# Side-chain swaps in an antibody Fv against a urease-associated protein

The target was a bacterial urease-associated protein, possibly a single domain of it, and the binder was an antibody Fv. All structures were computer models, and every binding outcome was a prediction drawn from them rather than a measurement.

Target sequence: MALELRPNCEGCDKDLPPAATDAMICSYECTWCSACVDRLRNVCPNCGGGFVPRPIRPATEWRPGLSVAQRPASTRRVHMSFSWVQAQELSAALAGIDPAAR

Starting design: VH: QVQLVQSGAEVKKPGASVKVSCKASGYTFTEYDLNWVRQATGQGLEWMGGMMIGVGIAGYAQKFQGRVTMTTNTAISTAYMELSSLRSEDTAVYYCVRPGGRFVEDEDDEVNIPWGQGTLVTVSS VL: QSVLTQPPSASGTPGQRVTISCSGSSSDTDIYVFSWYQQLPGTAPKLLIYSHDSRPSGVPDRFSGSKSGTSASLAIGGLQSEDEADYYCAASEPFSDEYLVFGGGTRLTVL

Numbering runs sequentially along each chain. Binder residues are marked VH or VL, and unmarked residues belong to the target.

The site combined loop residues, including G11–D13, Y28, P45–C47 and R76–S83, with strand residue C30 and helical residues such as C36, R39 and W84–A87. A script chose the swaps and applied each set to the running best, initially the starting design.

## Round 1: VL V to S at position 33 and S to D at position 96

The pair was predicted to be deleterious and was discarded. In CDR-L1, VL V33 had packed against D13 and H79, whereas the smaller, polar serine reached only H79, although VL Y32 now met both. VL D96 in CDR-L3 kept the backbone hydrogen bond to W84. The contacts did not clearly explain the decline.

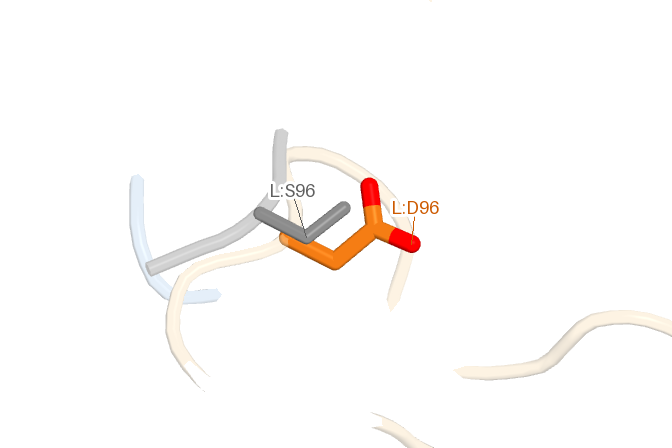
VL S to D at position 96, with no target residue near enough to draw; close-ups show old side chains in gray, new ones in orange and target residues in blue. The close-ups each come from a single predicted structure, whose polar contacts are dashed; only those that persist from model to model count as bonds in the text.

## Round 2: VH G to T at position 59; VL F to Y at position 95 and S to L at position 96

This variant was far inferior by the score and could not be placed reliably on the target. VL F95 had rested against C36, R39 and W84, VL S96 had bonded to the W84 backbone, and VH G59 in CDR-H2 had grazed Q86. All three replacements added bulk, so crowding was a possible cause.

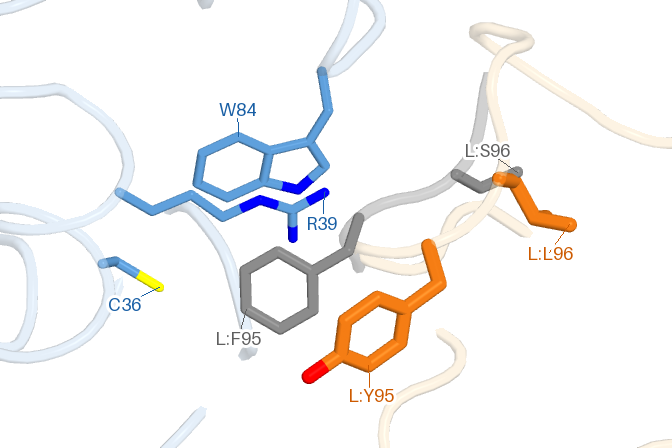
VL F to Y at position 95 and S to L at position 96, with C36, R39 and W84.

## Round 3: VH A to V at position 58, R to G at position 102 and E to V at position 107

These swaps were predicted to be strongly deleterious. In CDR-H3, VH R102 had formed a salt bridge with E10 and packed against N46 and V78, despite lying near the like-charged R6. Glycine lost the bridge and most of that packing, the likeliest explanation. VH V107 still met R76, and VH position 58 stayed marginal.

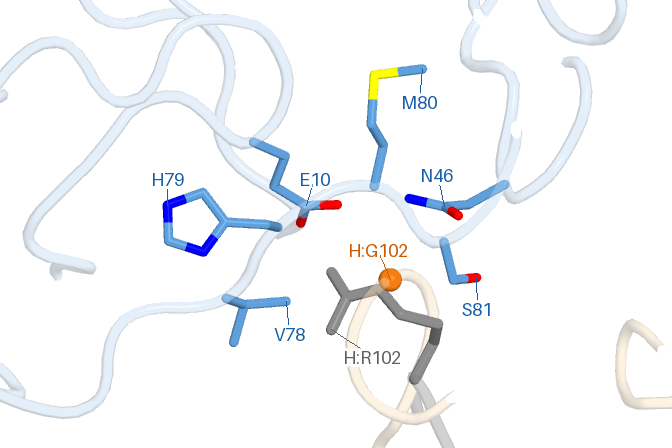
VH R to G at position 102, with the old binder laid onto the new pose beside E10, N46 and V78–S81.

## Round 4: VH G to R at position 100; VL I to G at position 31 and V to I at position 33

The combination was predicted to be beneficial and became the running best. VH G100 in CDR-H3 had made no stable contact, but arginine, a long hydrogen-bond donor, reached the H79 backbone. VL I33 kept the packing on D13 and H79 with a larger hydrophobic group, while VL G31 gave up only a glancing contact with C12. Elsewhere, VH V104 met R6 and VL S96 lost its bond to W84. The new hydrogen bond plausibly helped, but no swap was tested alone.

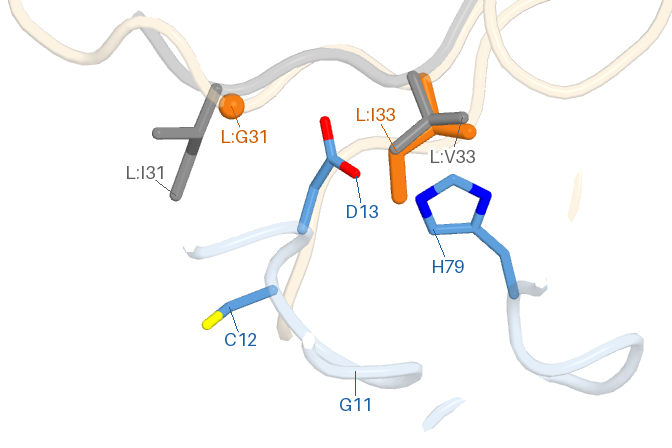
VL V to I at position 33 and I to G at position 31, with G11, C12, D13 and H79.

## Round 5: VH E to R at position 110; VL F to G at position 95

By the score, this design was far inferior to the new running best. VH E110 in CDR-H3 had formed a salt bridge with R76, and arginine put a like charge there instead. VL G95, lacking the ring that had covered C36, R39 and W84, only skimmed the last two. Repulsion and lost packing may both have contributed.

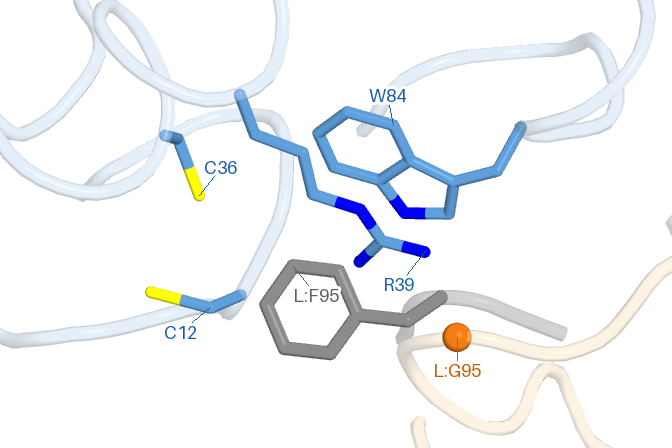
VL F to G at position 95, with C12, C36, R39 and W84.

## Round 6: VL F to G at position 95 and D to E at position 97

The prediction for this pair was deleterious. VL G95 made a backbone hydrogen bond to R39, and VL E97 packed against V85 as aspartate had. Because the second swap conserved both charge and contact, the missing aromatic ring seemed the more probable cause.

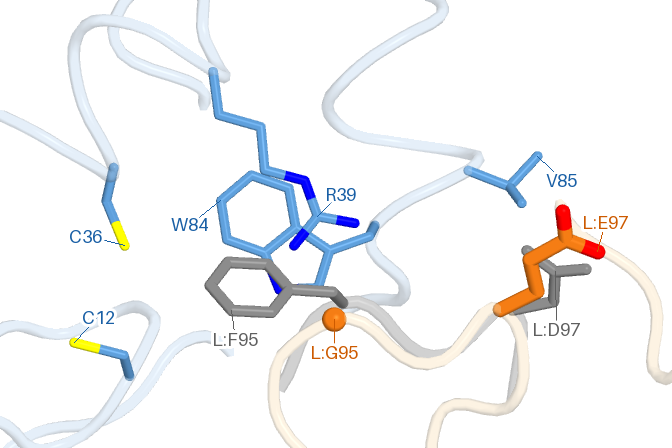
VL F to G at position 95 and D to E at position 97, with C12, C36, R39, W84 and V85.

## Round 7: VH F to Q at position 103; VL Y to W at position 99

Together, these swaps were predicted to be highly deleterious. VH F103 in CDR-H3 had packed against Y28, C30, N46 and C47, but glutamine met only V78, suggesting that the patch preferred a hydrophobic ring. VL W99 in CDR-L3 kept tyrosine's contacts with F82 and S83 and hydrogen-bonded to the S81 backbone. VH I57 also lost its hold on Q86, and new contacts from VH W47 and VH R100 apparently did not compensate.

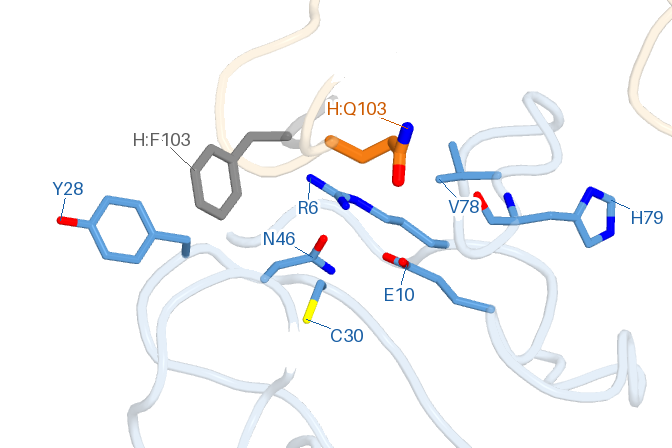
VH F to Q at position 103, with Y28, C30, N46 and V78 among the residues drawn.

## Round 8: VH M to W at position 52; VL Y to Q at position 50 and S to D at position 96

The resulting design was inferior by the score. In CDR-H2, VH M52 had packed against F82 and Q86, and the larger tryptophan added P45, A87 and L90. Glutamine at VL framework position 50 lost tyrosine's light contact with R76 and R77, and VH V104 left R6. VL position 96 remained peripheral. The broader packing left the outcome without an obvious explanation.

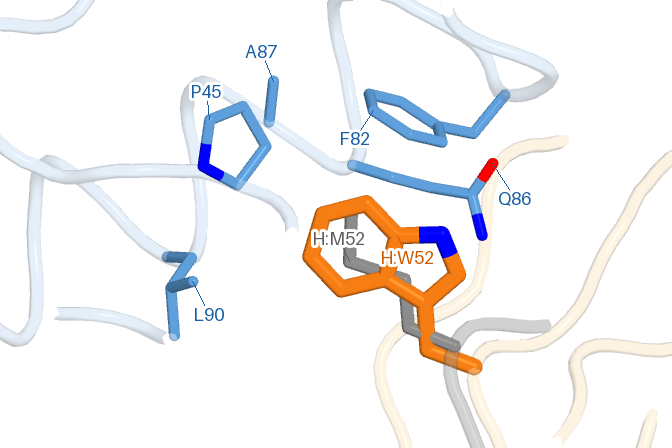
VH M to W at position 52, with P45, F82, Q86, A87 and L90.

## Round 9: VL F to S at position 95, S to D at position 96 and Y to D at position 99

A strongly deleterious effect was predicted. Both CDR-L3 rings were gone: VL S95, like its neighbor VL D96, made no lasting contact, and VL D99 left S81–S83 and merely brushed V85. The binder shifted, separating VH I57 from Q86 and VL I33 from D13. The two rings had probably helped hold it in position.

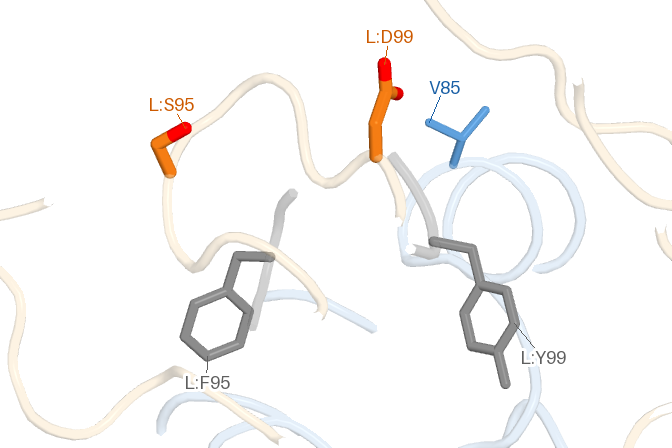
VL Y to D at position 99 and F to S at position 95, with the old binder laid onto the new pose beside V85.

## Round 10: VL F to Y at position 95, D to I at position 97 and Y to D at position 99

This set proved far inferior by the score and yielded no trustworthy pose. It added a hydroxyl to the ring beside W84, removed a charge beside V85 and replaced the ring on S81–S83 with a short acid. The last change recalled round 9, but the effects could not be separated.

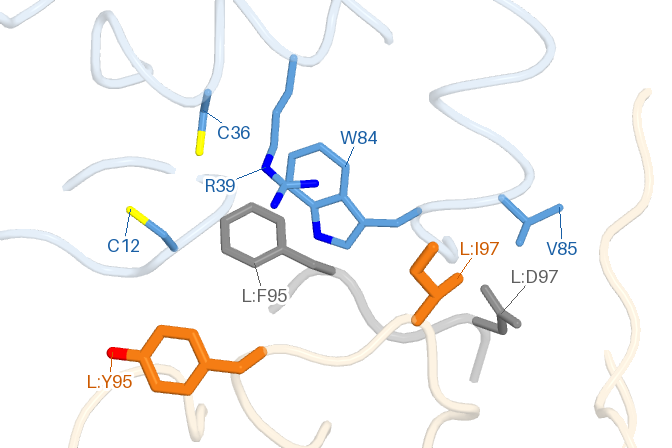
VL F to Y at position 95 and D to I at position 97, laid onto the earlier pose with C12, C36, R39, W84 and V85.

## Round 11: VH E to R at position 110; VL F to S at position 95

The two swaps were predicted to be deleterious. VH R110 again faced R76 with a like charge, and VL S95 lost phenylalanine's packing. VL P94, however, gained backbone hydrogen bonds to R39 and W84, which may explain why the penalty was smaller than with glycine in round 5.

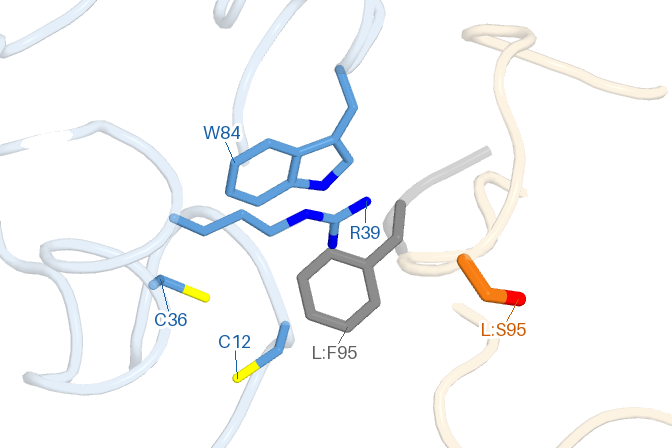
VL F to S at position 95, with C12, C36, R39 and W84.

## Round 12: VH R to G at position 100; VL F to D at position 95 and Y to D at position 99

The predicted effect was severely deleterious, and the binder's placement was uncertain. The swaps removed the arginine that had bonded to H79 and turned both CDR-L3 rings into acids. Aspartate is costly to bury and was probably a poor match for the surfaces around F82 and W84.

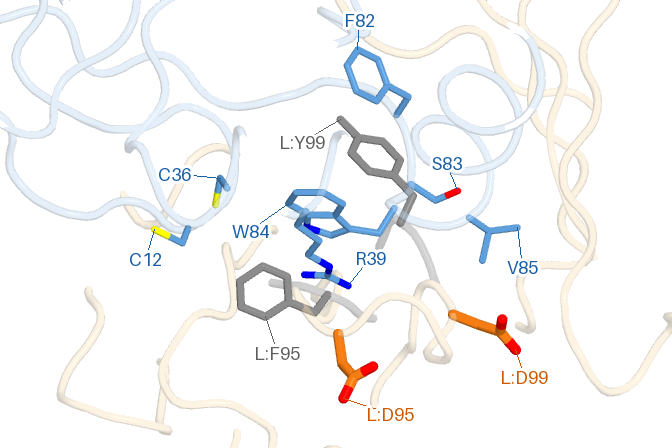
VL F to D at position 95 and Y to D at position 99, with C12, C36, R39 and F82–V85.

## Round 13: VH I to V at position 53 and P to A at position 99

This variant was superior by the score and replaced the running best. VH position 53 in CDR-H2 had no persistent target contact before or after. In CDR-H3, VH A99 touched S81 more lightly than proline had, and VH V104 left R6. The contacts did not account for the gain, though removing proline may have relaxed the loop backbone.

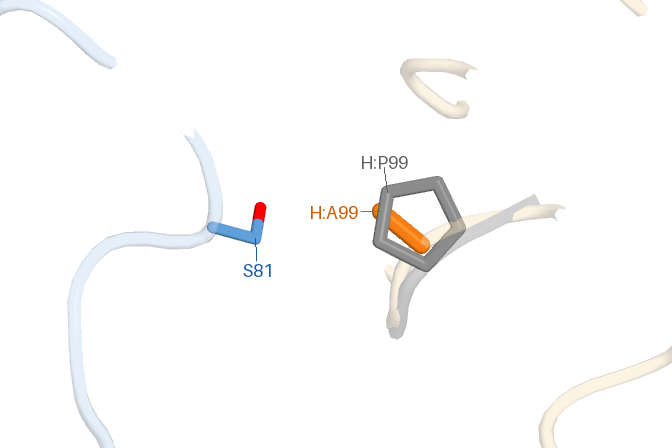
VH P to A at position 99, with S81.

## Round 14: VH M to F at position 52; VL P to D at position 94

Against the updated running best, the pair was predicted to be deleterious. VH F52 still packed against F82 and Q86, and VL D94 in CDR-L3 against C12. VH V104 gained packing and VH E110 regained its bridge to R76, but VH I57 lost its backbone hydrogen bond to Q86. A rigid ring may have disturbed CDR-H2, or a charge may have suited C12 less than proline did.

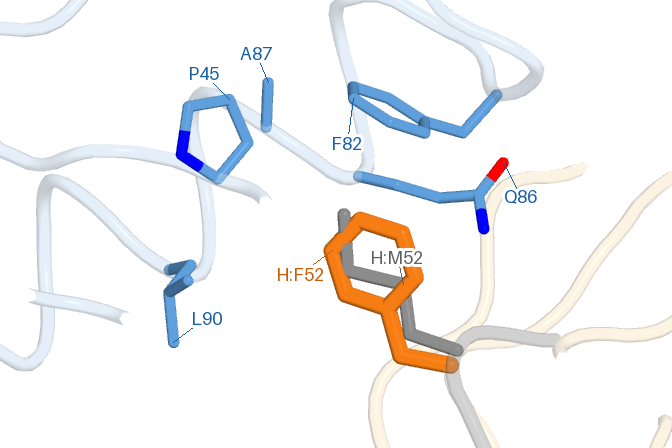
VH M to F at position 52, with P45, F82, Q86, A87 and L90.

## Round 15: VH M to F at position 52; VL Y to D at position 99

The design was far inferior by the score. VH F52 extended its packing to A87 and L90, but VL D99 abandoned S81–S83 and the binder moved. Both VH G50 and VH I57 lost their backbone bonds to Q86, while VH W47 and VL S51 gained packing. The resemblance to round 9 pointed to the loss of tyrosine.

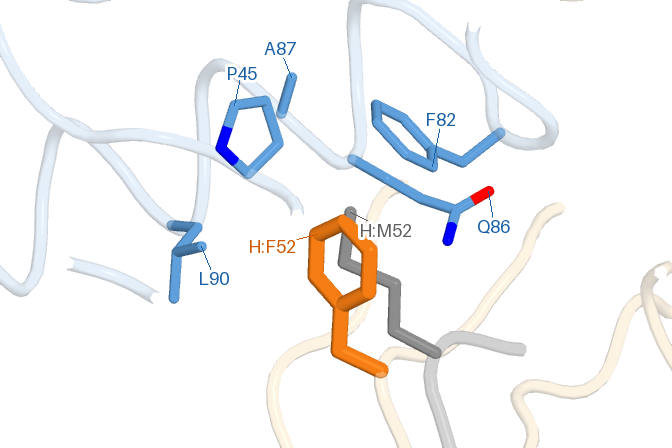
VH M to F at position 52, with P45, F82, Q86, A87 and L90.

## The final design

The best design overall came from round 13 and carried the three swaps of round 4 alongside its own two. It was superior to the starting design by the score, and its interface was modeled with confidence.

Final design: VH: QVQLVQSGAEVKKPGASVKVSCKASGYTFTEYDLNWVRQATGQGLEWMGGMMVGVGIAGYAQKFQGRVTMTTNTAISTAYMELSSLRSEDTAVYYCVRARGRFVEDEDDEVNIPWGQGTLVTVSS VL: QSVLTQPPSASGTPGQRVTISCSGSSSDTDGYIFSWYQQLPGTAPKLLIYSHDSRPSGVPDRFSGSKSGTSASLAIGGLQSEDEADYYCAASEPFSDEYLVFGGGTRLTVL

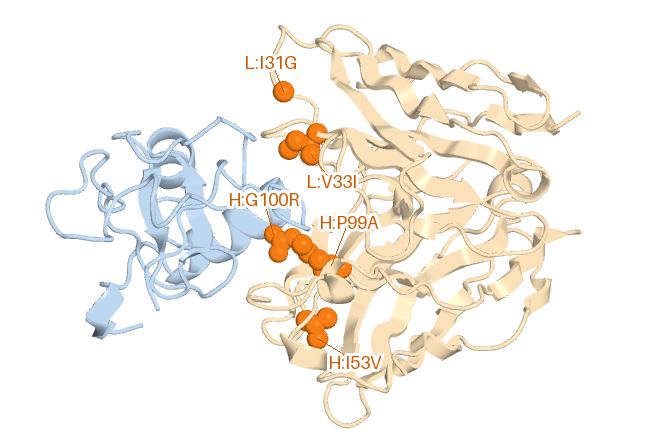
The final complex, with the target in pale blue, the binder in pale orange and side chains that differ from the start as orange spheres.

## What the predictions favored

The predictions favored three aromatic anchors: VL F95 against C36, R39 and W84, VL Y99 along S81–S83, and VH F103 against Y28, C30, N46 and C47. Every variant that altered one was inferior, although each also carried other swaps.

Around these, the preferred design had a flexible methionine at VH 52 against F82 and Q86, with backbone hydrogen bonds from VH G50 and VH I57 to Q86. An arginine at VH 100 bonded to H79, another at VH 102 packed against N46, and a branched hydrophobic residue at VL 33 covered D13 and H79. The polar VL S51 and VL H52 hydrogen-bonded to H79 and D13, respectively. Smaller residues at VH 53, VH 99 and VL 31 accompanied the predicted gains.

The predictions argued against small or polar replacements for the anchors, especially aspartate at VL 99, and against glycine at VH 102 or a positive charge at VH 110 facing R76. Aromatic residues at VH 52 appeared only in inferior designs, even when they touched more of the target.